Designing a minibinder against an Anaerolineae histidine kinase domain

The target was a signal transduction histidine kinase dimerisation/phosphoacceptor domain-containing protein from Anaerolineae, possibly just one domain of it. Its site was a largely helical surface, which the 93-residue binder met with its third and fourth helices. All structures were computer models, and every binding outcome was predicted from them rather than measured.

Target sequence: MSTADLPVHVKNIKKSLEAVWPSIRKAGSDEQRQLLGAMYDSLTLAERLYYEIPQGGEAVWNQWRHDVIRPLSLCINSAELLLTDTESPLNAEQRDYLDSVYNEAMQLSTLIDDIHAQSV

Starting binder: DDDERADRFYFRSYTMSPKQQVERYAEDIEEWIKALAANANDPENAHILKALRIVLKKYKKFARRIEANEDDSDDELRRFWRMFFRLRRDWFR

Predicted complex (target, then binder):
Amino acid sequence: MSTADLPVHVKNIKKSLEAVWPSIRKAGSDEQRQLLGAMYDSLTLAERLYYEIPQGGEAVWNQWRHDVIRPLSLCINSAELLLTDTESPLNAEQRDYLDSVYNEAMQLSTLIDDIHAQSV
Amino acid sequence: DDDERADRFYFRSYTMSPKQQVERYAEDIEEWIKALAANANDPENAHILKALRIVLKKYKKFARRIEANEDDSDDELRRFWRMFFRLRRDWFR
Repeated sequence: MSTADLPVHVKNIKKSLEAVWPSIRKAGSDEQRQLLGAMYDSLTLAERLYYEIPQGGEAVWNQWRHDVIRPLSLCINSAELLLTDTESPLNAEQRDYLDSVYNEAMQLSTLIDDIHAQSV
Repeated sequence: DDDERADRFYFRSYTMSPKQQVERYAEDIEEWIKALAANANDPENAHILKALRIVLKKYKKFARRIEANEDDSDDELRRFWRMFFRLRRDWFR
């Protein structure tokens, strides 16, 4: 498990969001479009933080973790809403991309917490 | 640990019907929306607000569908609980 993997997960999430976006933009619901936009923009806002693990004490680490976990929580929750919506169901291709978003964001969240536990 | 908290919270709310439980989650989410909206200058709060308004809508809709004495889906109730707990832990702690 390597800290160099953090940006890879972010890239994979963003690529999956970019891949699913055209079909949702064209034929999706307003809610689906809003959730995808929020996920992508939140990750983009925080993206640089995933490249740099801070050096410093517990307070510095806690602030960094807070800032990098929030976009991932947004991705996880929004993907779950999209995947379980029965009124605007996704097709198989869309589900595959959003499953990837969900799994990658969960893995990245776990990695972040594992990094701190190992450095203590 | 999340699963353990989910099960414990589910048991503590057992004196409420599933509908009442979901309605209470929706009330808390509504309060969070108000708090975030008061501080919407932060760009991250704006993204969270977009998602929370949709989440609130889903919780209210689910509450309207469930009956006090009908067990529609423990799995669906657990998903809404897990989402609620994750939001509280990550956004509002």

At the site, the target's Leu35, Leu74 and Leu81 offered hydrophobic surface, flanked by acidic Glu31, Glu80, Asp85 and Glu87, polar Ser73 and Asn77, and basic Arg65 and Arg70. Each round mutated the baseline, the best binder so far, and was compared with it.

Round 1, R79A, left predicted binding about the same. Arg79 in helix 4 had rested on the target's Thr84, whereas alanine only grazed target Glu80. The binder's Arg82 formed a salt bridge with Glu80, perhaps compensating. The baseline stayed.

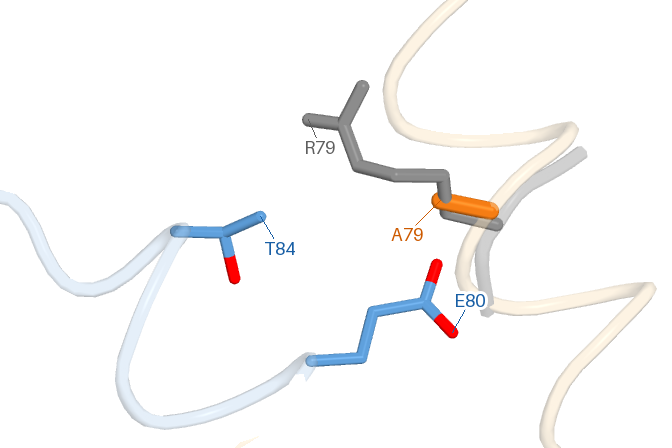
R79A near target Glu80 and Thr84, with the old side chain gray, the new one orange and target residues blue. In every panel, a dashed line is a polar contact in that particular model; the text goes by what most predictions agree on, which may be fewer bonds.

In round 2, A51E/R79N underperformed badly in silico, yielding no reliable bound arrangement. Ala51 in helix 3 had lightly touched the target's Leu35, Leu74 and Ser78. Since position 79 had tolerated alanine, the likelier cause was the cost of burying a charged glutamate among leucines, though asparagine was not tested alone.

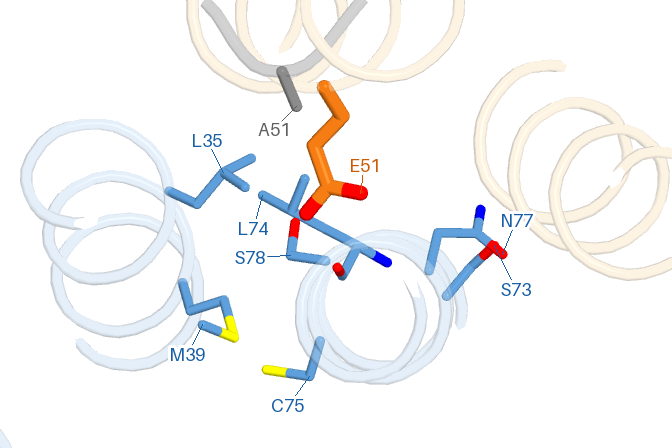
A51E laid onto the earlier pose, with target Leu35, Leu74 and Ser78 among the residues drawn.

A51I, in round 3, made no appreciable difference in silico. Isoleucine turned alanine's faint contacts into packing against the target's Ala38 and Leu74. The space evidently accepted a larger hydrophobic group without rewarding it, and Ala51 was retained.

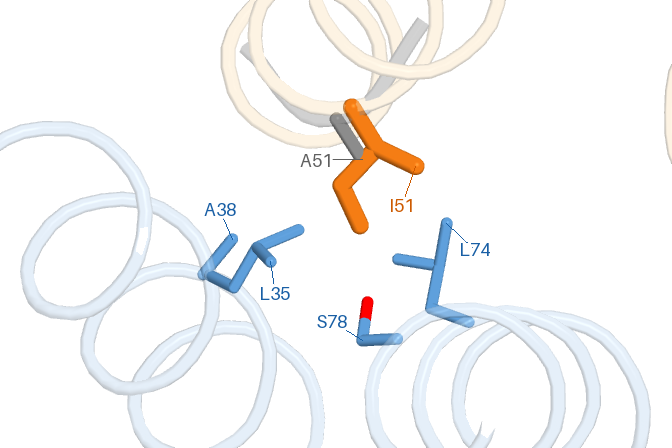
A51I with target Leu35, Ala38, Leu74 and Ser78.

Round 4 tested K58Y, which performed on a par with the baseline in silico and was not kept. Lys58 in helix 3 had formed salt bridges with the target's Glu31 and Asp85 while lying against its Leu81. Tyrosine gave up the bridges but kept the Leu81 contact and hydrogen-bonded to Asp85, apparently an even trade.

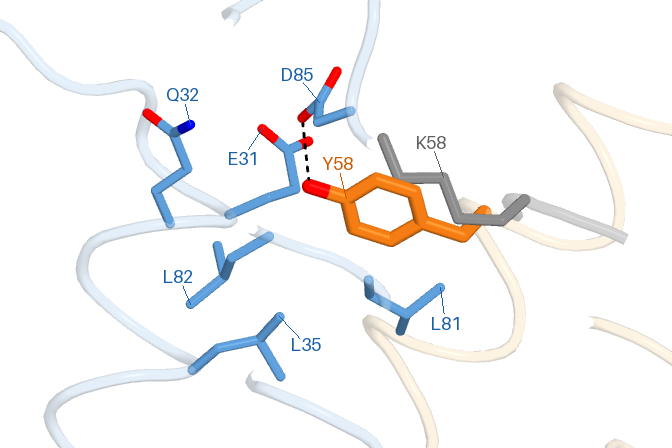
K58Y with nearby target residues, including Glu31, Leu81 and Asp85.

L87A, in round 5, was predicted to weaken binding. Leu87 in helix 4 had packed against the target's Asn77. With alanine the binder adopted a different pose, placing position 87 against target Tyr102, which suggested that leucine's bulk helped seat the helix.

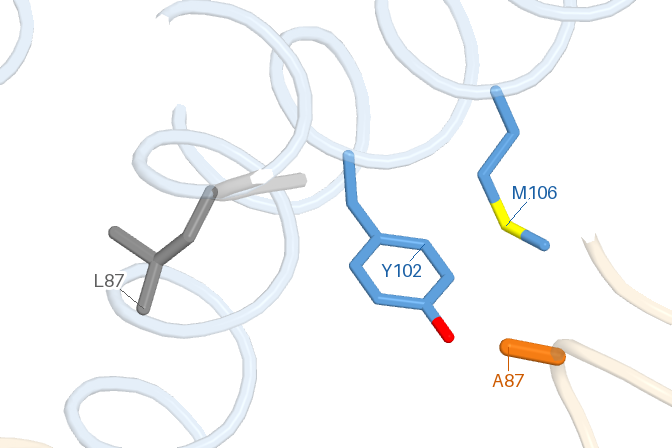
L87A with the old binder laid onto the new pose, near target Tyr102 and Met106.

In round 6, W91F outperformed the baseline in silico and replaced it. Trp91, at the end of helix 4, had covered the target's Arg70, Ser73 and Leu74. Phenylalanine kept the packing on Arg70 and Leu74 and added a backbone hydrogen bond to Arg70. The binder's Met83 also gained a backbone hydrogen bond to target Asn77, and its Arg82 a salt bridge with target Glu80. The smaller ring may have let the helix settle more snugly.

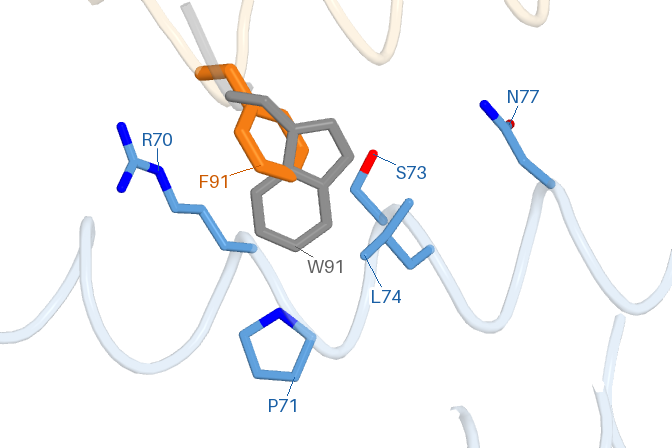
W91F with target Arg70, Pro71, Ser73, Leu74 and Asn77.

Round 7's K50F underperformed the new baseline in silico. Lys50 in helix 3 had no persistent target contact, while phenylalanine packed on the target's Gln34. The contacts did not explain the decline, although a hydrophobic ring may be poorly suited to a polar edge.

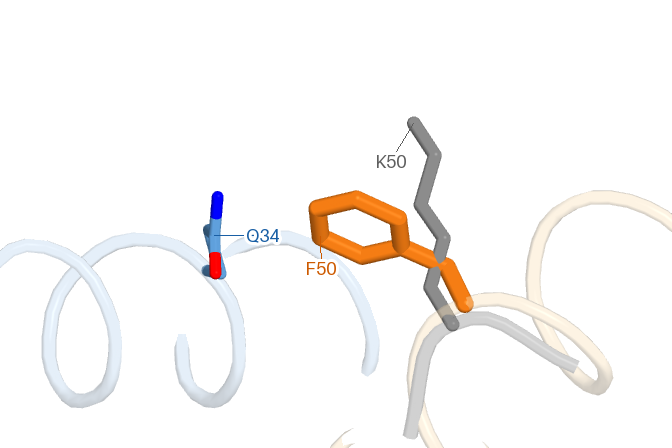
K50F beside target Gln34.

Predicted binding was essentially unchanged by P43L/R93P in round 8. In helix 3, position 43 just brushed the target's Leu45 as either proline or leucine. The terminal Arg93 had sat near the like-charged target Arg65, and proline made no lasting contact. Removing that possible repulsion brought no net benefit, and neither mutation was adopted.

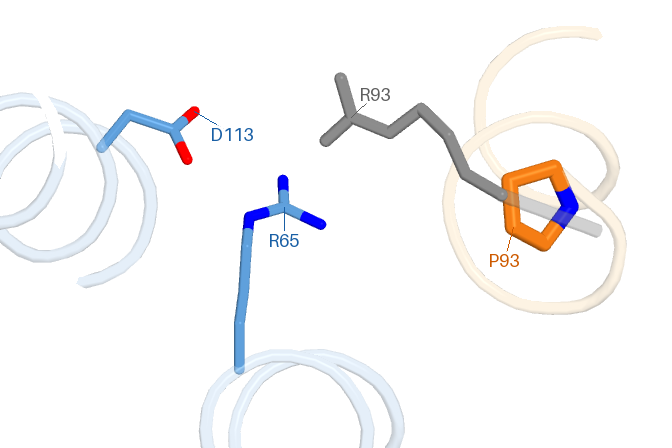
R93P with target Arg65 and Asp113.

Round 9 combined F62D/D90A and was predicted to weaken binding. Phe62 in helix 3 had no regular target contact, and aspartate scarcely reached the target's Leu81. Asp90 in helix 4 had made a salt bridge with target Arg65 and a hydrogen bond with target Ser73. Alanine lost both, packing on target Ile69 and Arg70 with a backbone hydrogen bond to the latter. The binder's Lys57 also lost its bridge to target Glu31, though its Lys61 gained one. Either mutation could have been responsible.

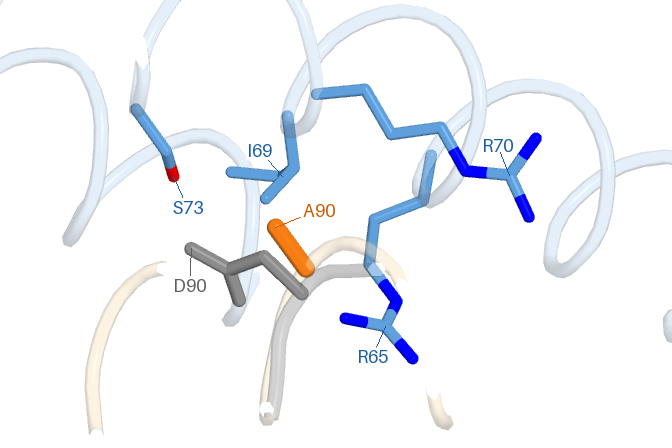
D90A with target Arg65, Ile69, Arg70 and Ser73.

I54V/R86G underperformed in silico in round 10. Valine preserved the packing of Ile54, in helix 3, on the target's Glu31, Gln34 and Leu35. Arg86 in helix 4 had lain against target Ser73 and Ile76 and hydrogen-bonded to target Asn77, and glycine retained almost none of this. As glycine also tends to destabilize helices, it was the more plausible cause.

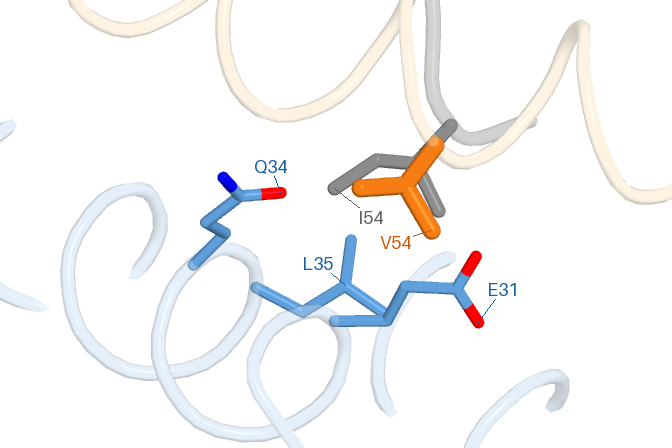
I54V with target Glu31, Gln34 and Leu35.

Round 11's R86E/R89L was predicted to weaken binding severely, and the complex could not be modeled with confidence. Leucine removed the binder's Arg89, in helix 4, from beside the like-charged target Arg65. Glutamate replaced Arg86, a hydrogen-bond partner of target Asn77, with a negative charge near target Glu80. Repulsion there was a reasonable but unisolated explanation.

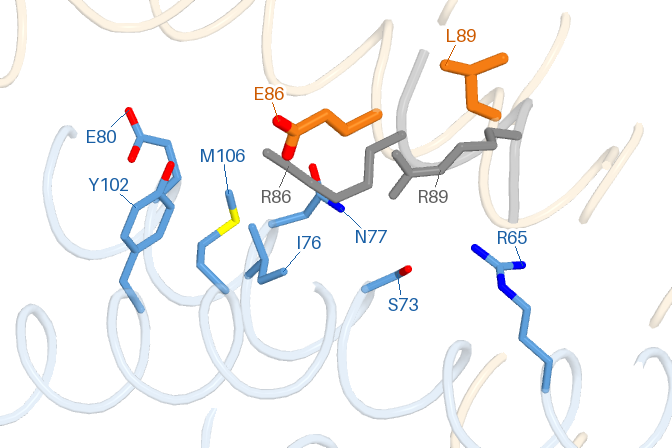
R86E/R89L with surrounding target residues, including Arg65, Asn77 and Glu80.

In round 12, K58R/D90A was predicted to strengthen binding, and both mutations entered the baseline. Arg58 kept lysine's salt bridges to the target's Glu31 and Asp85 and its packing on Leu81. Ala90 again exchanged polar side-chain contacts for packing on target Ile69 and Arg70 and a backbone hydrogen bond. The binder's Arg79 and Arg89 gained salt bridges with target Glu80 and Asp113, respectively, and its Arg86 a hydrogen bond to target Tyr102. Neither mutation could be credited alone, but the result cast suspicion on F62D in round 9.

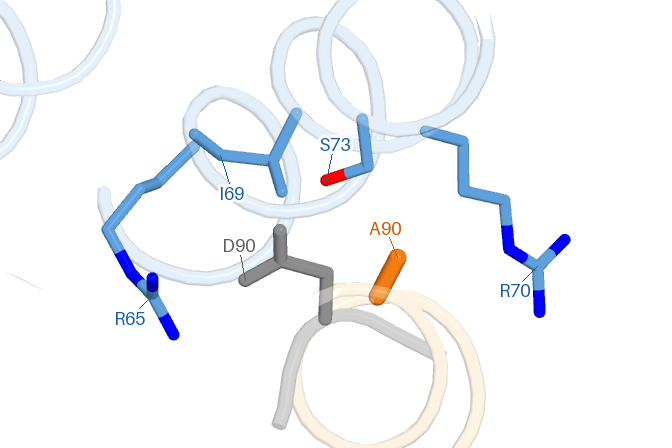
D90A alongside target Arg65, Ile69, Arg70 and Ser73.

R89E, in round 13, underperformed this baseline in silico. Although near the target's Arg65, Arg89 had been hydrogen-bonded to target Ser109 and bridged to target Asp113. Glutamate held no stable contact, and the bond from binder Arg86 to target Tyr102 disappeared too. Those pairings seemed to outweigh the nearby like charge.

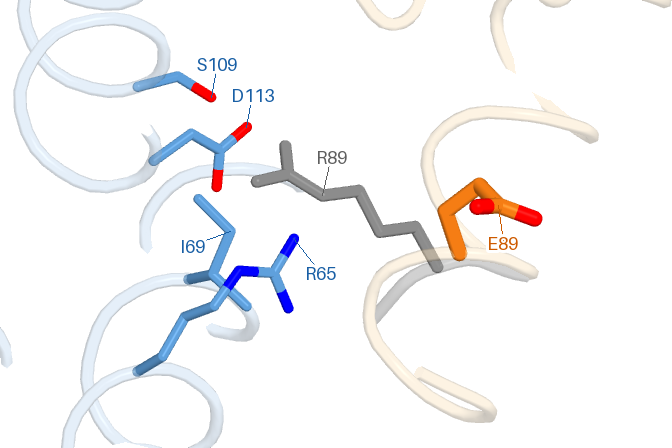
R89E with target Arg65, Ile69, Ser109 and Asp113.

Round 14 introduced M83I, which was predicted to weaken binding greatly. Met83 in helix 4 had spanned the target's Asn77, Glu80 and Leu81. Isoleucine still touched Asn77 and Leu81 but lost the Glu80 packing and the backbone hydrogen bond to Asn77. A shorter chain branched near the backbone probably could not follow the surface as flexible methionine did.

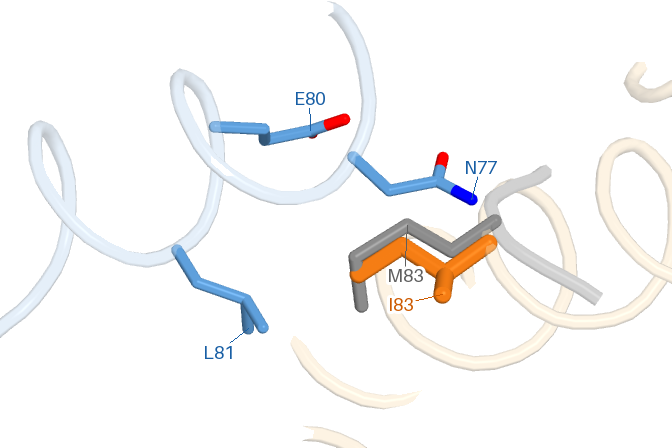
M83I with target Asn77, Glu80 and Leu81.

With A51F/I54L in round 15, the binder underperformed by a wide margin in silico. Leu54 kept isoleucine's packing on the target's Glu31 and Leu35, while Phe51 pressed against target Leu74, Asn77 and Ser78, where alanine had made only light contact. The binder's His47, Ile48 and Lys57 lost contacts with target Ser42, Leu74 and Glu31, respectively. The ring may have wedged helix 3 away, though I54L could have contributed.

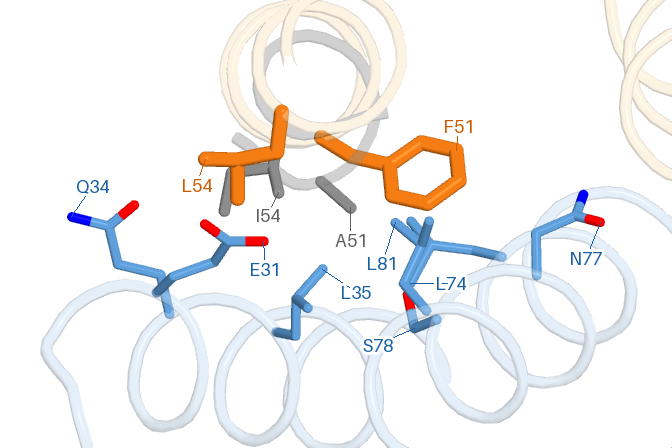
A51F/I54L with nearby target residues, including Glu31, Leu35, Leu74, Asn77 and Ser78.

Round 16, L87F/F91T, was predicted to weaken binding sharply. Phe87 packed on the target's Asn77, which leucine now only skimmed, but Thr91 lost phenylalanine's hold on target Arg70 and Leu74. The pose shifted, and binder Arg79 lost its contacts with target Glu80 and Thr84. Loss of the aromatic anchor was a likely factor, though crowding at position 87 was also possible.

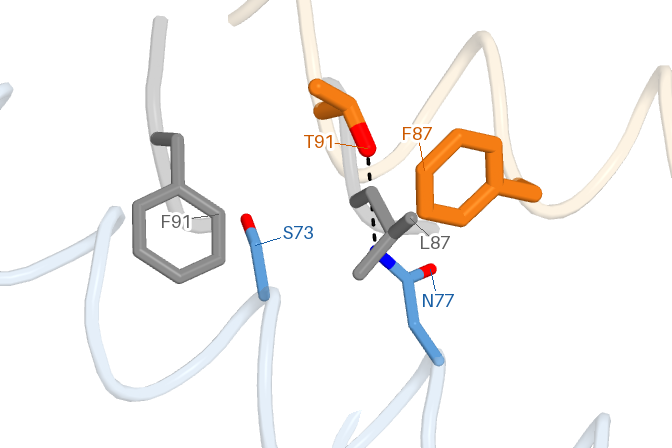
L87F/F91T with the old binder laid onto the new pose, near target Ser73 and Asn77.

K50F returned in round 17 and heavily underperformed the baseline in silico. Lys50 had been only just touching the target's Ala38. Phenylalanine again packed on target Gln34, and binder Lys57 lost its salt bridge to target Glu31, hinting that the added contact disturbed helix 3.

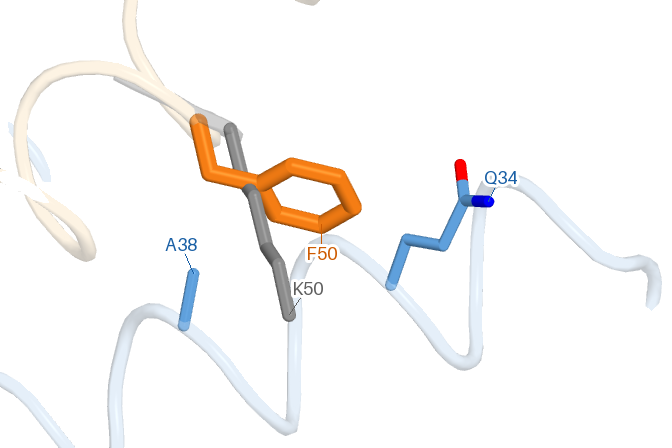
K50F with target Gln34 and Ala38.

The best design was the round 12 baseline, carrying K58R/D90A/W91F. It far outperformed the starting binder in silico, with a confidently modeled interface.

Final binder: DDDERADRFYFRSYTMSPKQQVERYAEDIEEWIKALAANANDPENAHILKALRIVLKRYKKFARRIEANEDDSDDELRRFWRMFFRLRRAFFR

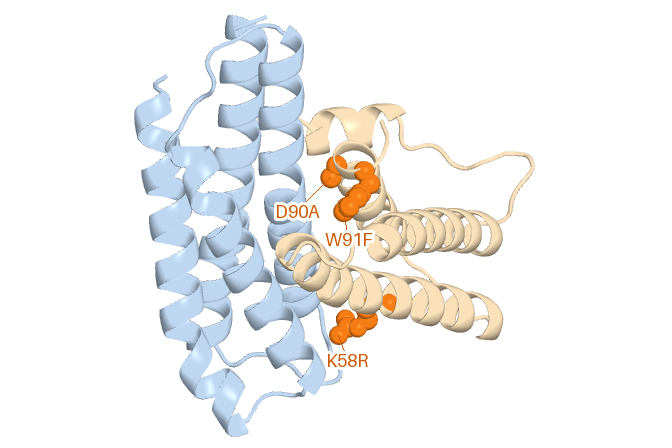
The final complex, with the target pale blue, the binder pale orange and side chains that differ from the start as orange spheres.

Overall, the predictions favored well-fitted hydrophobic side chains surrounded by basic ones. On binder helix 4, they preferred flexible Met83 across the target's Asn77, Glu80 and Leu81, leucine at 87, and phenylalanine at 91 over target Arg70 and Leu74. Arg86 and Arg89 supplied polar links, reaching target Glu80 and Asp113. On helix 3, Ile54 covered target Leu35, while Lys57, Arg58 and Lys61 met the acidic patch of target Glu31, Asp85 and Glu87. Arg58 and Ala90 were favored as a pair, and position 51 accepted alanine or isoleucine.

The predictions argued against phenylalanine at binder position 50, isoleucine at 83, alanine at 87 and glutamate at 89. On the less certain evidence of paired mutations, they also disfavored charge or an aromatic ring at 51, aspartate at 62, loss of Arg86 and a small polar residue at 91.